User: The target is a DUF1540 domain-containing protein from Eubacteriales.

Target sequence: MTQVNCAVKGCSYNHNEICYAKRVAIGGKGSTEIKGTCCGTFLNEDVYSNLAEHTDYLSPCDAVTCTVAICRYNAENLCQLQAIQVSGAEETSLYTQTDCLSFKKQQ

Starting minibinder: NSIYNRMMGYSDYYHDKADEYRKKGNEKLAEVLYMEGDKVLELTFLVAEEEDPELEQQVLKGEKKDKKIVLDYVKKNQ

In silico complex, binder last:
Amino acid sequence: MTQVNCAVKGCSYNHNEICYAKRVAIGGKGSTEIKGTCCGTFLNEDVYSNLAEHTDYLSPCDAVTCTVAICRYNAENLCQLQAIQVSGAEETSLYTQTDCLSFKKQQ
Amino acid sequence: NSIYNRMMGYSDYYHDKADEYRKKGNEKLAEVLYMEGDKVLELTFLVAEEEDPELEQQVLKGEKKDKKIVLDYVKKNQ
């Protein structure tokens, strides 16, 4: 289980900068730096409205999956951190405009 | 039941399109479409779990608009 802290206030799962999605998928396969990563779970609140209450406000998330194989915290496509930080563009309309700030390149 | 099957179909559409781009060697756009299909799948489960007709219509209306946004992005970047 992982707490997802999120600055993307325009996401349907965001409530008070905490993610209430049951599962979060971090994307950006092949990326070697933060700006290549993204949160694939992003839902545009302008389109879907806020959905955080419909997930029962359960935090931490059940799981965070990740396709960024070079991240030192990625073990078999699962994030091993107890908490992560997600950010995004000021006006995020698509998941590619978000980033996983917790990414660290494997040494 | 019928909205569940419709939404499952929306998710399958994205996964099928993702497979097409993967076979063409475009892994970046394939990932976009896989993630979109997975997003719709999670919404399908939420709608089924809540059994709330207003939520169902909210999600259907949102997916229709989101599909246009996603497909426009894919078209621009292929």

Reply: Every structure here, and every gain, loss or tie, is computed rather than measured.

User: What does Glu31Ala do to the binder?

Reply: It is predicted to bind worse. Glu31, on helix 2, hydrogen-bonds to target Thr67 and the backbone of Gly28 and Lys29. Alanine's side chain cannot make these bonds, and the mutant has no reliable docked position.

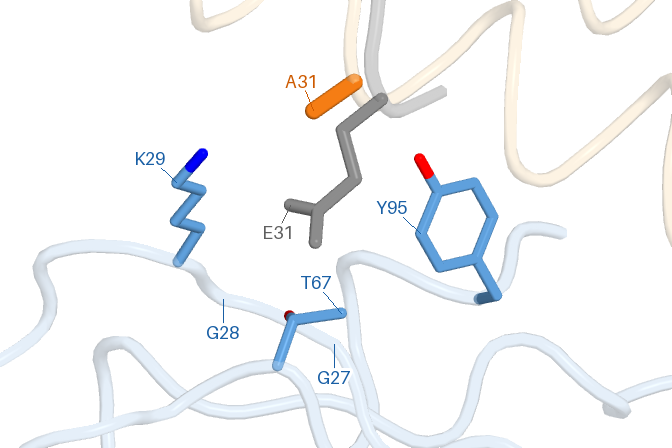
Glu31Ala near target Gly28, Lys29 and Thr67, with the old side chain gray, the new one orange and target residues blue. Only one of the repeated predictions is pictured each time, with dashes for its possible hydrogen bonds; a bond that most other predictions lack is treated as absent in the text.

User: And Glu42Lys, Leu55Gln and Glu63Asp together?

Reply: Predicted affinity falls sharply. Binder Glu42 forms a salt bridge with target Arg23, and Leu55 rests against target His54. Charge reversal and a lost hydrophobic contact could both hurt, but the mutant cannot be placed with confidence.

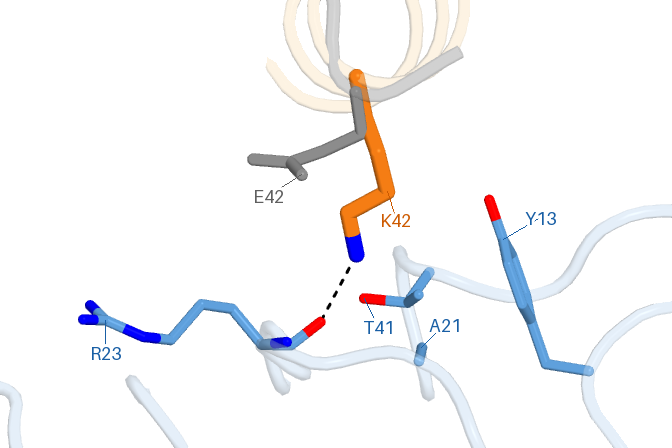
Glu42Lys beside target Tyr13, Arg23 and Thr41.

User: What about Lys39Met, Leu46Met and Glu63Ile?

Reply: This mutant scores above the start and becomes the parent. Met39 keeps contact with target Leu43 but gives up a hydrogen bond to the Phe42 backbone. Met46 leaves target His54, while Ile63 settles against target Tyr48, which glutamate only grazed. Shedding charges beside hydrophobic residues may help, though no change is isolated.

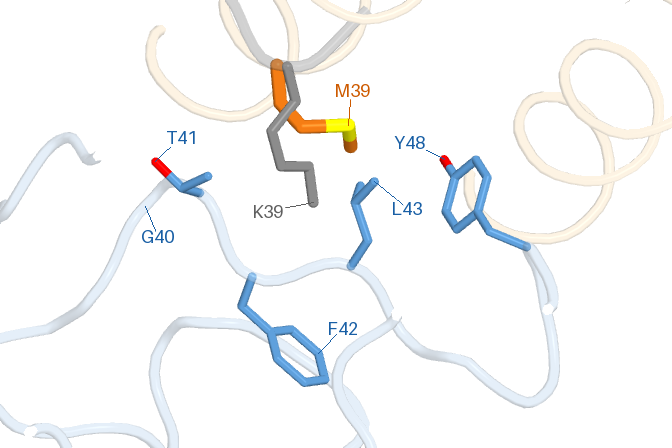
Lys39Met with target Phe42, Leu43 and Tyr48.

User: How does Met39Trp fare?

Reply: It comes out behind in the prediction. Tryptophan bonds to the target's Phe42 backbone and reaches Tyr48, but binder Gln58 and Ile63 lose their contacts with that tyrosine, and the salt bridge to target Arg23 goes. The large ring may displace its neighbours.

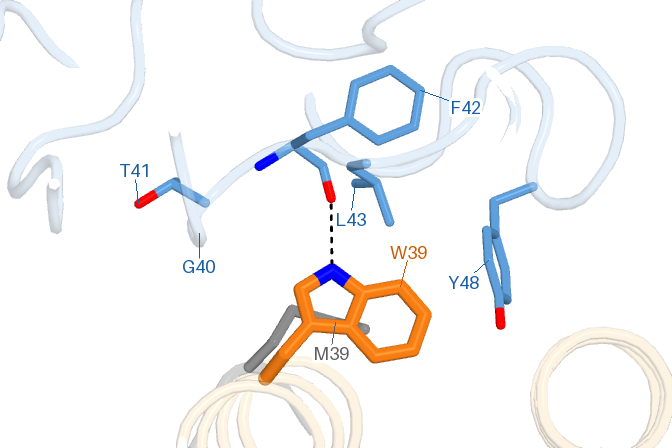
Met39Trp with target Phe42, Leu43 and Tyr48.

User: Glu31Asp, Val32Ile and Asp52Tyr?

Reply: The prediction is about level, so the parent stays. The shorter Asp31 loses glutamate's hydrogen bonds. Ile32 keeps target Tyr95 and adds Thr96, while Tyr52, in a binder loop, newly reaches target Thr55, Asp56 and Tyr57. Gains and losses may cancel.

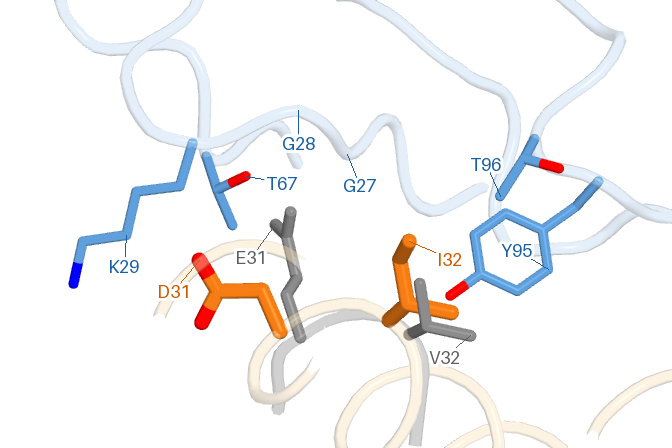
Glu31Asp and Val32Ile near target Lys29, Thr67, Tyr95 and Thr96.

User: What happens with Asp16Lys and Asp66Met?

Reply: Predicted affinity rises, and both changes carry forward. On helix 3, Asp66 hydrogen-bonds to target Tyr48, whereas methionine lies across Asn44, Val47 and Tyr48. A flexible nonpolar chain plausibly suits that patch. Position 16 makes no lasting target contact, though its charge reversal could contribute.

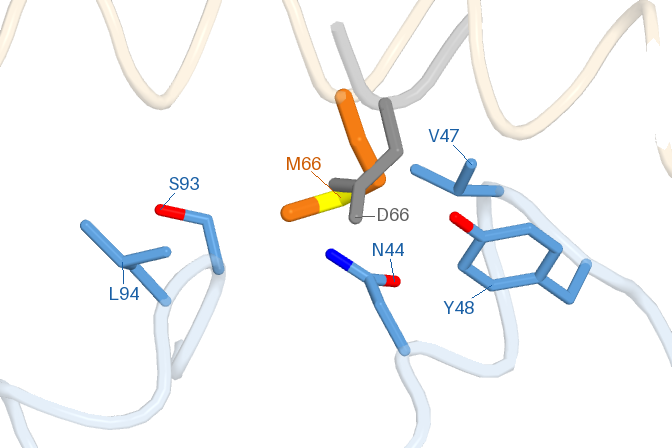
Asp66Met beside target Asn44, Val47 and Tyr48.

User: And Glu36Asn?

Reply: It scores below the new parent. Both side chains only brush the target, so direct contacts explain little. The cost may be indirect, since binder Val32 loses its backbone hydrogen bond to target Tyr95.

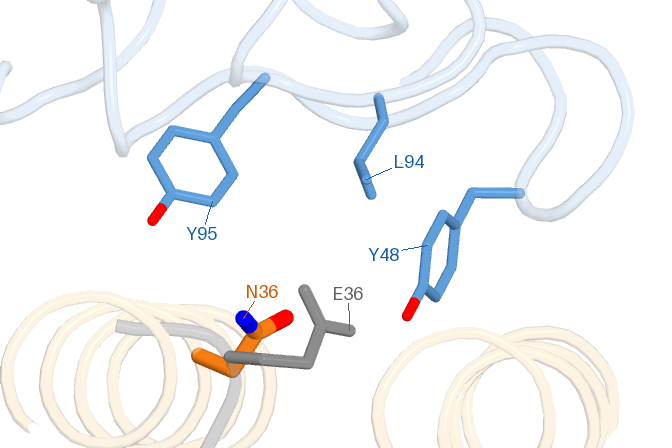
Glu36Asn near target Tyr48, Leu94 and Tyr95.

User: What of Glu31Gln with Gly62Ala?

Reply: The pair is predicted to bind much more weakly. Ala62 gains contact with target Val47 and Tyr48, but Gln31 loses the hold on the target's Gly27 to Lys29 loop and Thr67. Glutamine is about glutamate's size, which suggests that charge matters, although Ala62 may share the blame.

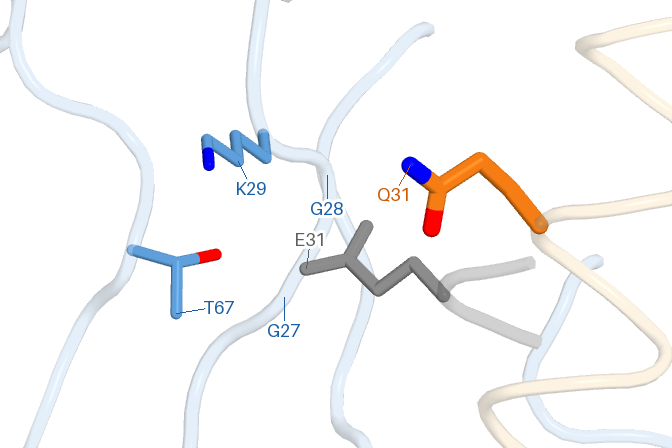
Glu31Gln with target Gly27, Gly28, Lys29 and Thr67.

User: Met35Ile and Leu55Val?

Reply: Predicted binding is essentially unchanged, and neither is kept. Ile35 retains target Gly40 and Tyr95 but misses Gly27, and Val55 draws back from target Leu51 and His54. A new backbone hydrogen bond from binder Glu36 to target Tyr95 may compensate.

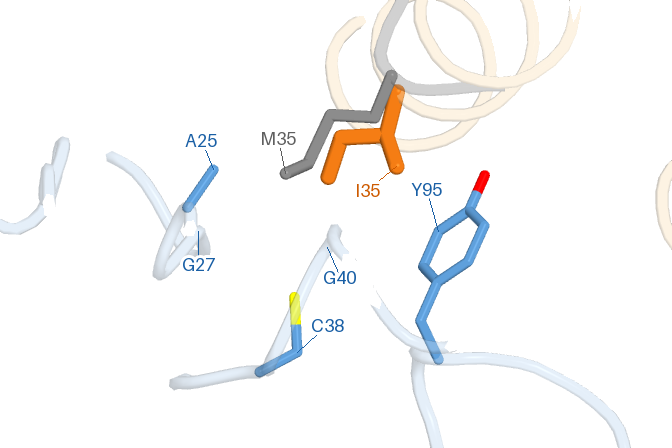
Met35Ile among target Gly27, Gly40 and Tyr95.

User: How about Met39Tyr, Leu55Thr and Tyr73Leu?

Reply: This mutant scores far below the parent. Tyr39, like tryptophan, reaches the target's Phe42 backbone and Tyr48. However, Thr55 retreats from target Leu51 and His54, and Leu73 only skims target Leu94 and Thr96, where tyrosine sat closely. Any of the three could be costly.

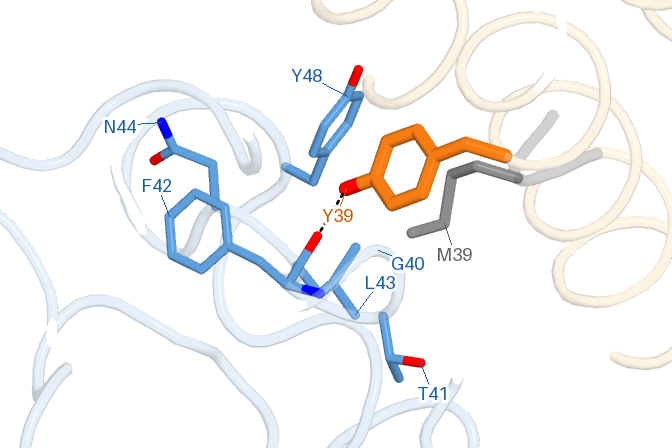
Met39Tyr beside target Phe42, Leu43 and Tyr48.

User: And Glu31Arg, Val32Leu and Lys65Tyr?

Reply: Predicted affinity drops steeply, with no dependable binding arrangement. In the parent, Val32 meets target Tyr95 and Thr96, and Lys65 meets target Val47. Arg31 would bring positive charge toward target Lys29, a plausible but unproven cause.

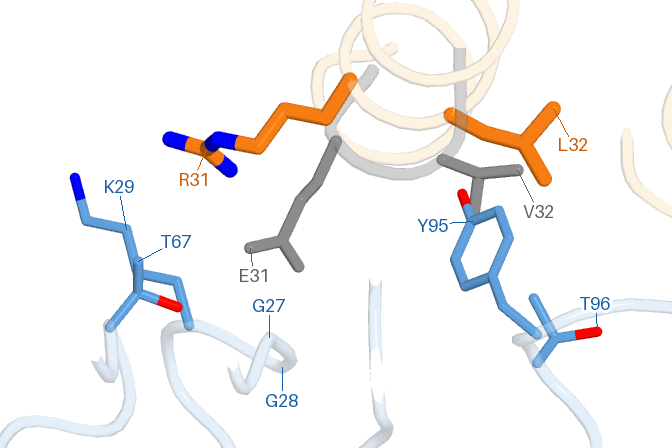
Glu31Arg and Val32Leu near target Lys29, Thr67 and Tyr95.

User: What do Leu33Met, Ile63Trp and Ile69Leu do?

Reply: They come out far behind in the prediction. These positions touch the target lightly at most, before and after, so their contacts do not explain it. Elsewhere, binder Val32 slips off target Tyr95, and binder Glu50 approaches the like-charged target Asp56.

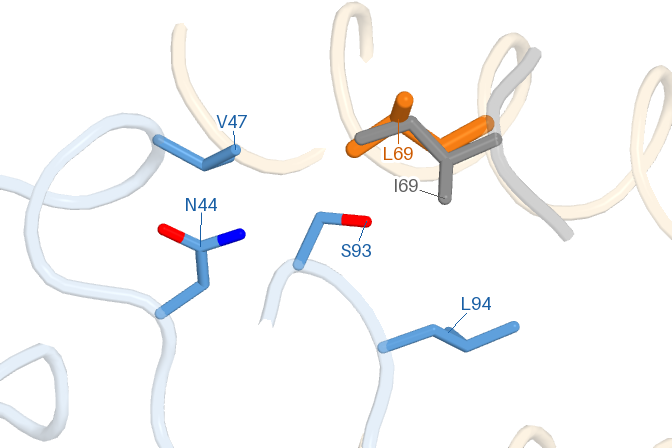
Ile69Leu with target Asn44, Val47, Ser93 and Leu94.

User: Leu55Val with Tyr73Phe?

Reply: This one is predicted to bind worse. Val55 again loosens contact with target Leu51 and His54, while Phe73 still lies against target Leu94 and Thr96. Since Val55 is tolerated alongside Ile35, the missing tyrosine hydroxyl may matter, though no hydrogen bond supports that reading.

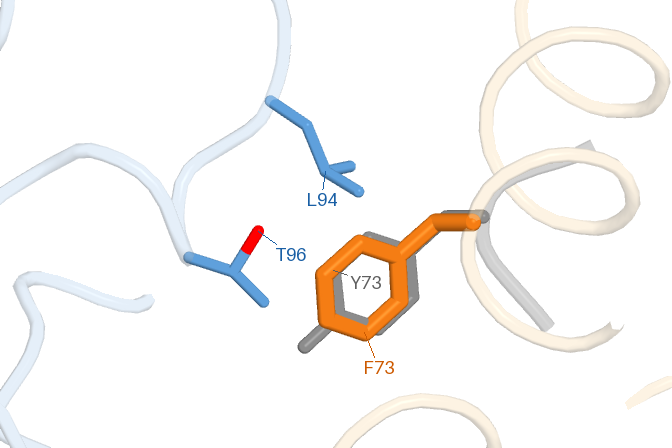
Tyr73Phe beside target Leu94 and Thr96.

User: What about Met35Gly, Ile63Leu and Tyr73Leu?

Reply: The mutant scores far below the parent. Gly35 abandons target Gly27, Gly40 and Tyr95, and Leu73 loses target Leu94 and Thr96, although Leu63 engages target Tyr48. Glycine probably leaves a gap and may also destabilize helix 2.

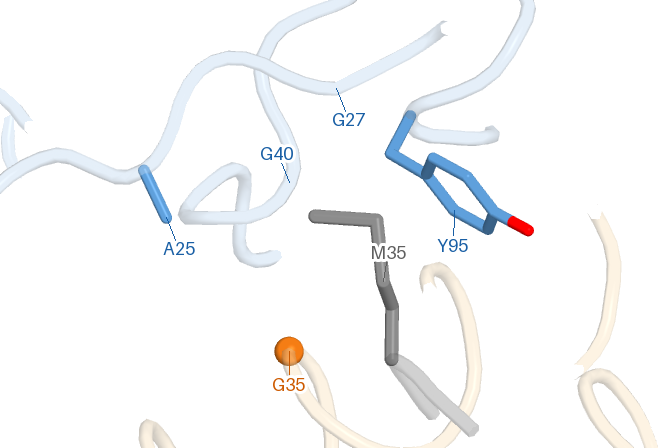
Met35Gly near target Gly27, Gly40 and Tyr95.

User: And Met39Leu, Leu43Gln and Met66Trp?

Reply: Binding is predicted to be much weaker. Leu39 adds target Leu43 and Trp66 adds target Leu94, but binder Gln43 loses leucine's contact with target Tyr48. A polar group in this hydrophobic patch, or excess bulk at 66, may outweigh the additions.

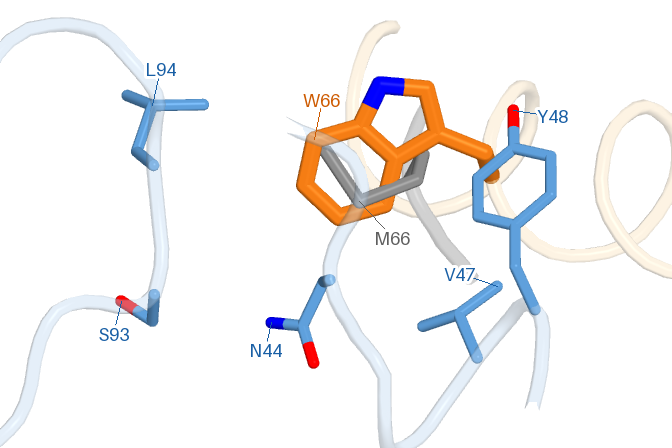
Met66Trp with target Asn44, Val47, Tyr48 and Leu94.

User: How do Gln58Arg and Met66Glu fare?

Reply: Predicted affinity falls a long way. Arg58 leans on target Ser49. Glu66 hydrogen-bonds to target Tyr48, as aspartate did, but loses Asn44 and Val47. This fits a patch that disfavors acidic side chains, though Arg58 could also be responsible.

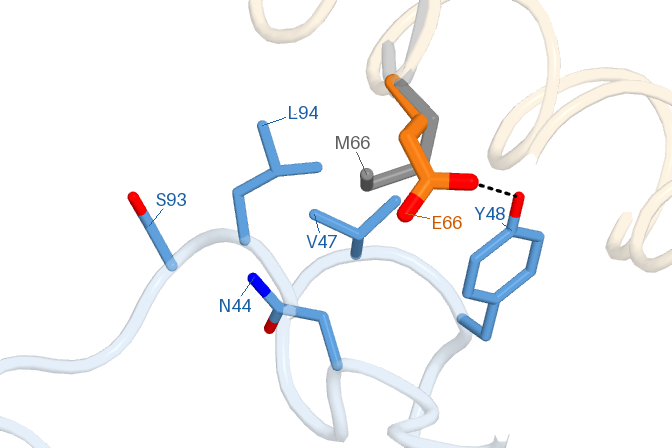
Met66Glu beside target Asn44, Val47 and Tyr48.

User: What does Gln58Tyr do?

Reply: It is predicted to bind more tightly and becomes the parent. Glutamine only grazes target Tyr48 and Ser49, whereas tyrosine lies against both and hydrogen-bonds to the Val47 backbone. Its broad ring and polar tip seem to suit this stretch. Binder Glu27 also gains a salt bridge to target Lys29.

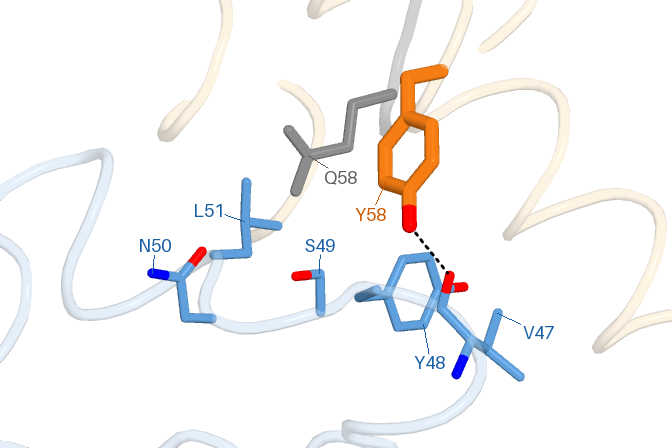
Gln58Tyr with target Val47, Tyr48 and Ser49.

User: Which design is best overall, and what does this target want?

Reply: The best carries Asp16Lys, Lys39Met, Leu46Met, Gln58Tyr, Glu63Ile and Asp66Met. It scores far above the start, with a confidently predicted interface.

Final sequence: NSIYNRMMGYSDYYHKKADEYRKKGNEKLAEVLYMEGDMVLELTFMVAEEEDPELEQYVLKGIKKMKKIVLDYVKKNQ

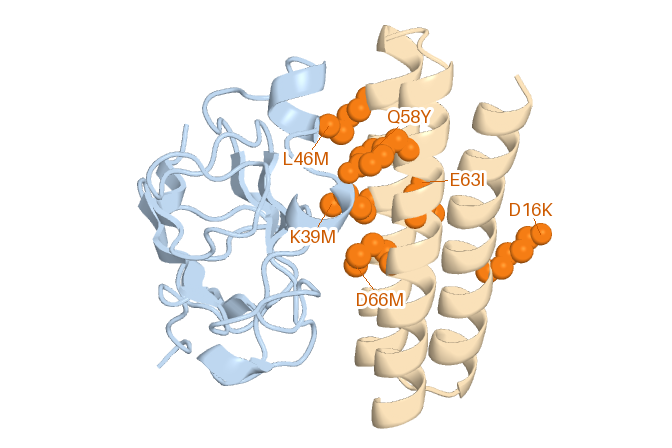
The whole final complex, with the target pale blue, the binder pale orange and side chains that differ from the start as orange spheres.

On binder helix 2, the predictions favor glutamate at 31, bonding to the target's Gly28, Lys29 and Thr67, and nonpolar side chains at 32 and 35 against target Tyr95. They also favor keeping binder Glu36.

Around the target's Leu43, Val47, Tyr48 and Leu51, they favor a largely hydrophobic binder face of Met39, Leu43, Met46 and Met66, with Tyr58 adding a ring and a hydrogen bond. Binder Tyr73 covers target Leu94 and Thr96.

The predictions disfavor losing the acid at 31, large aromatics at 39, glycine at 35, acids at 66 and replacing Tyr73. Only Glu31Ala, Glu36Asn, Met39Trp and Gln58Tyr are assessed alone, so the other preferences are tentative. Extra contacts at one position often come with losses elsewhere, so each change needs judging across the whole interface.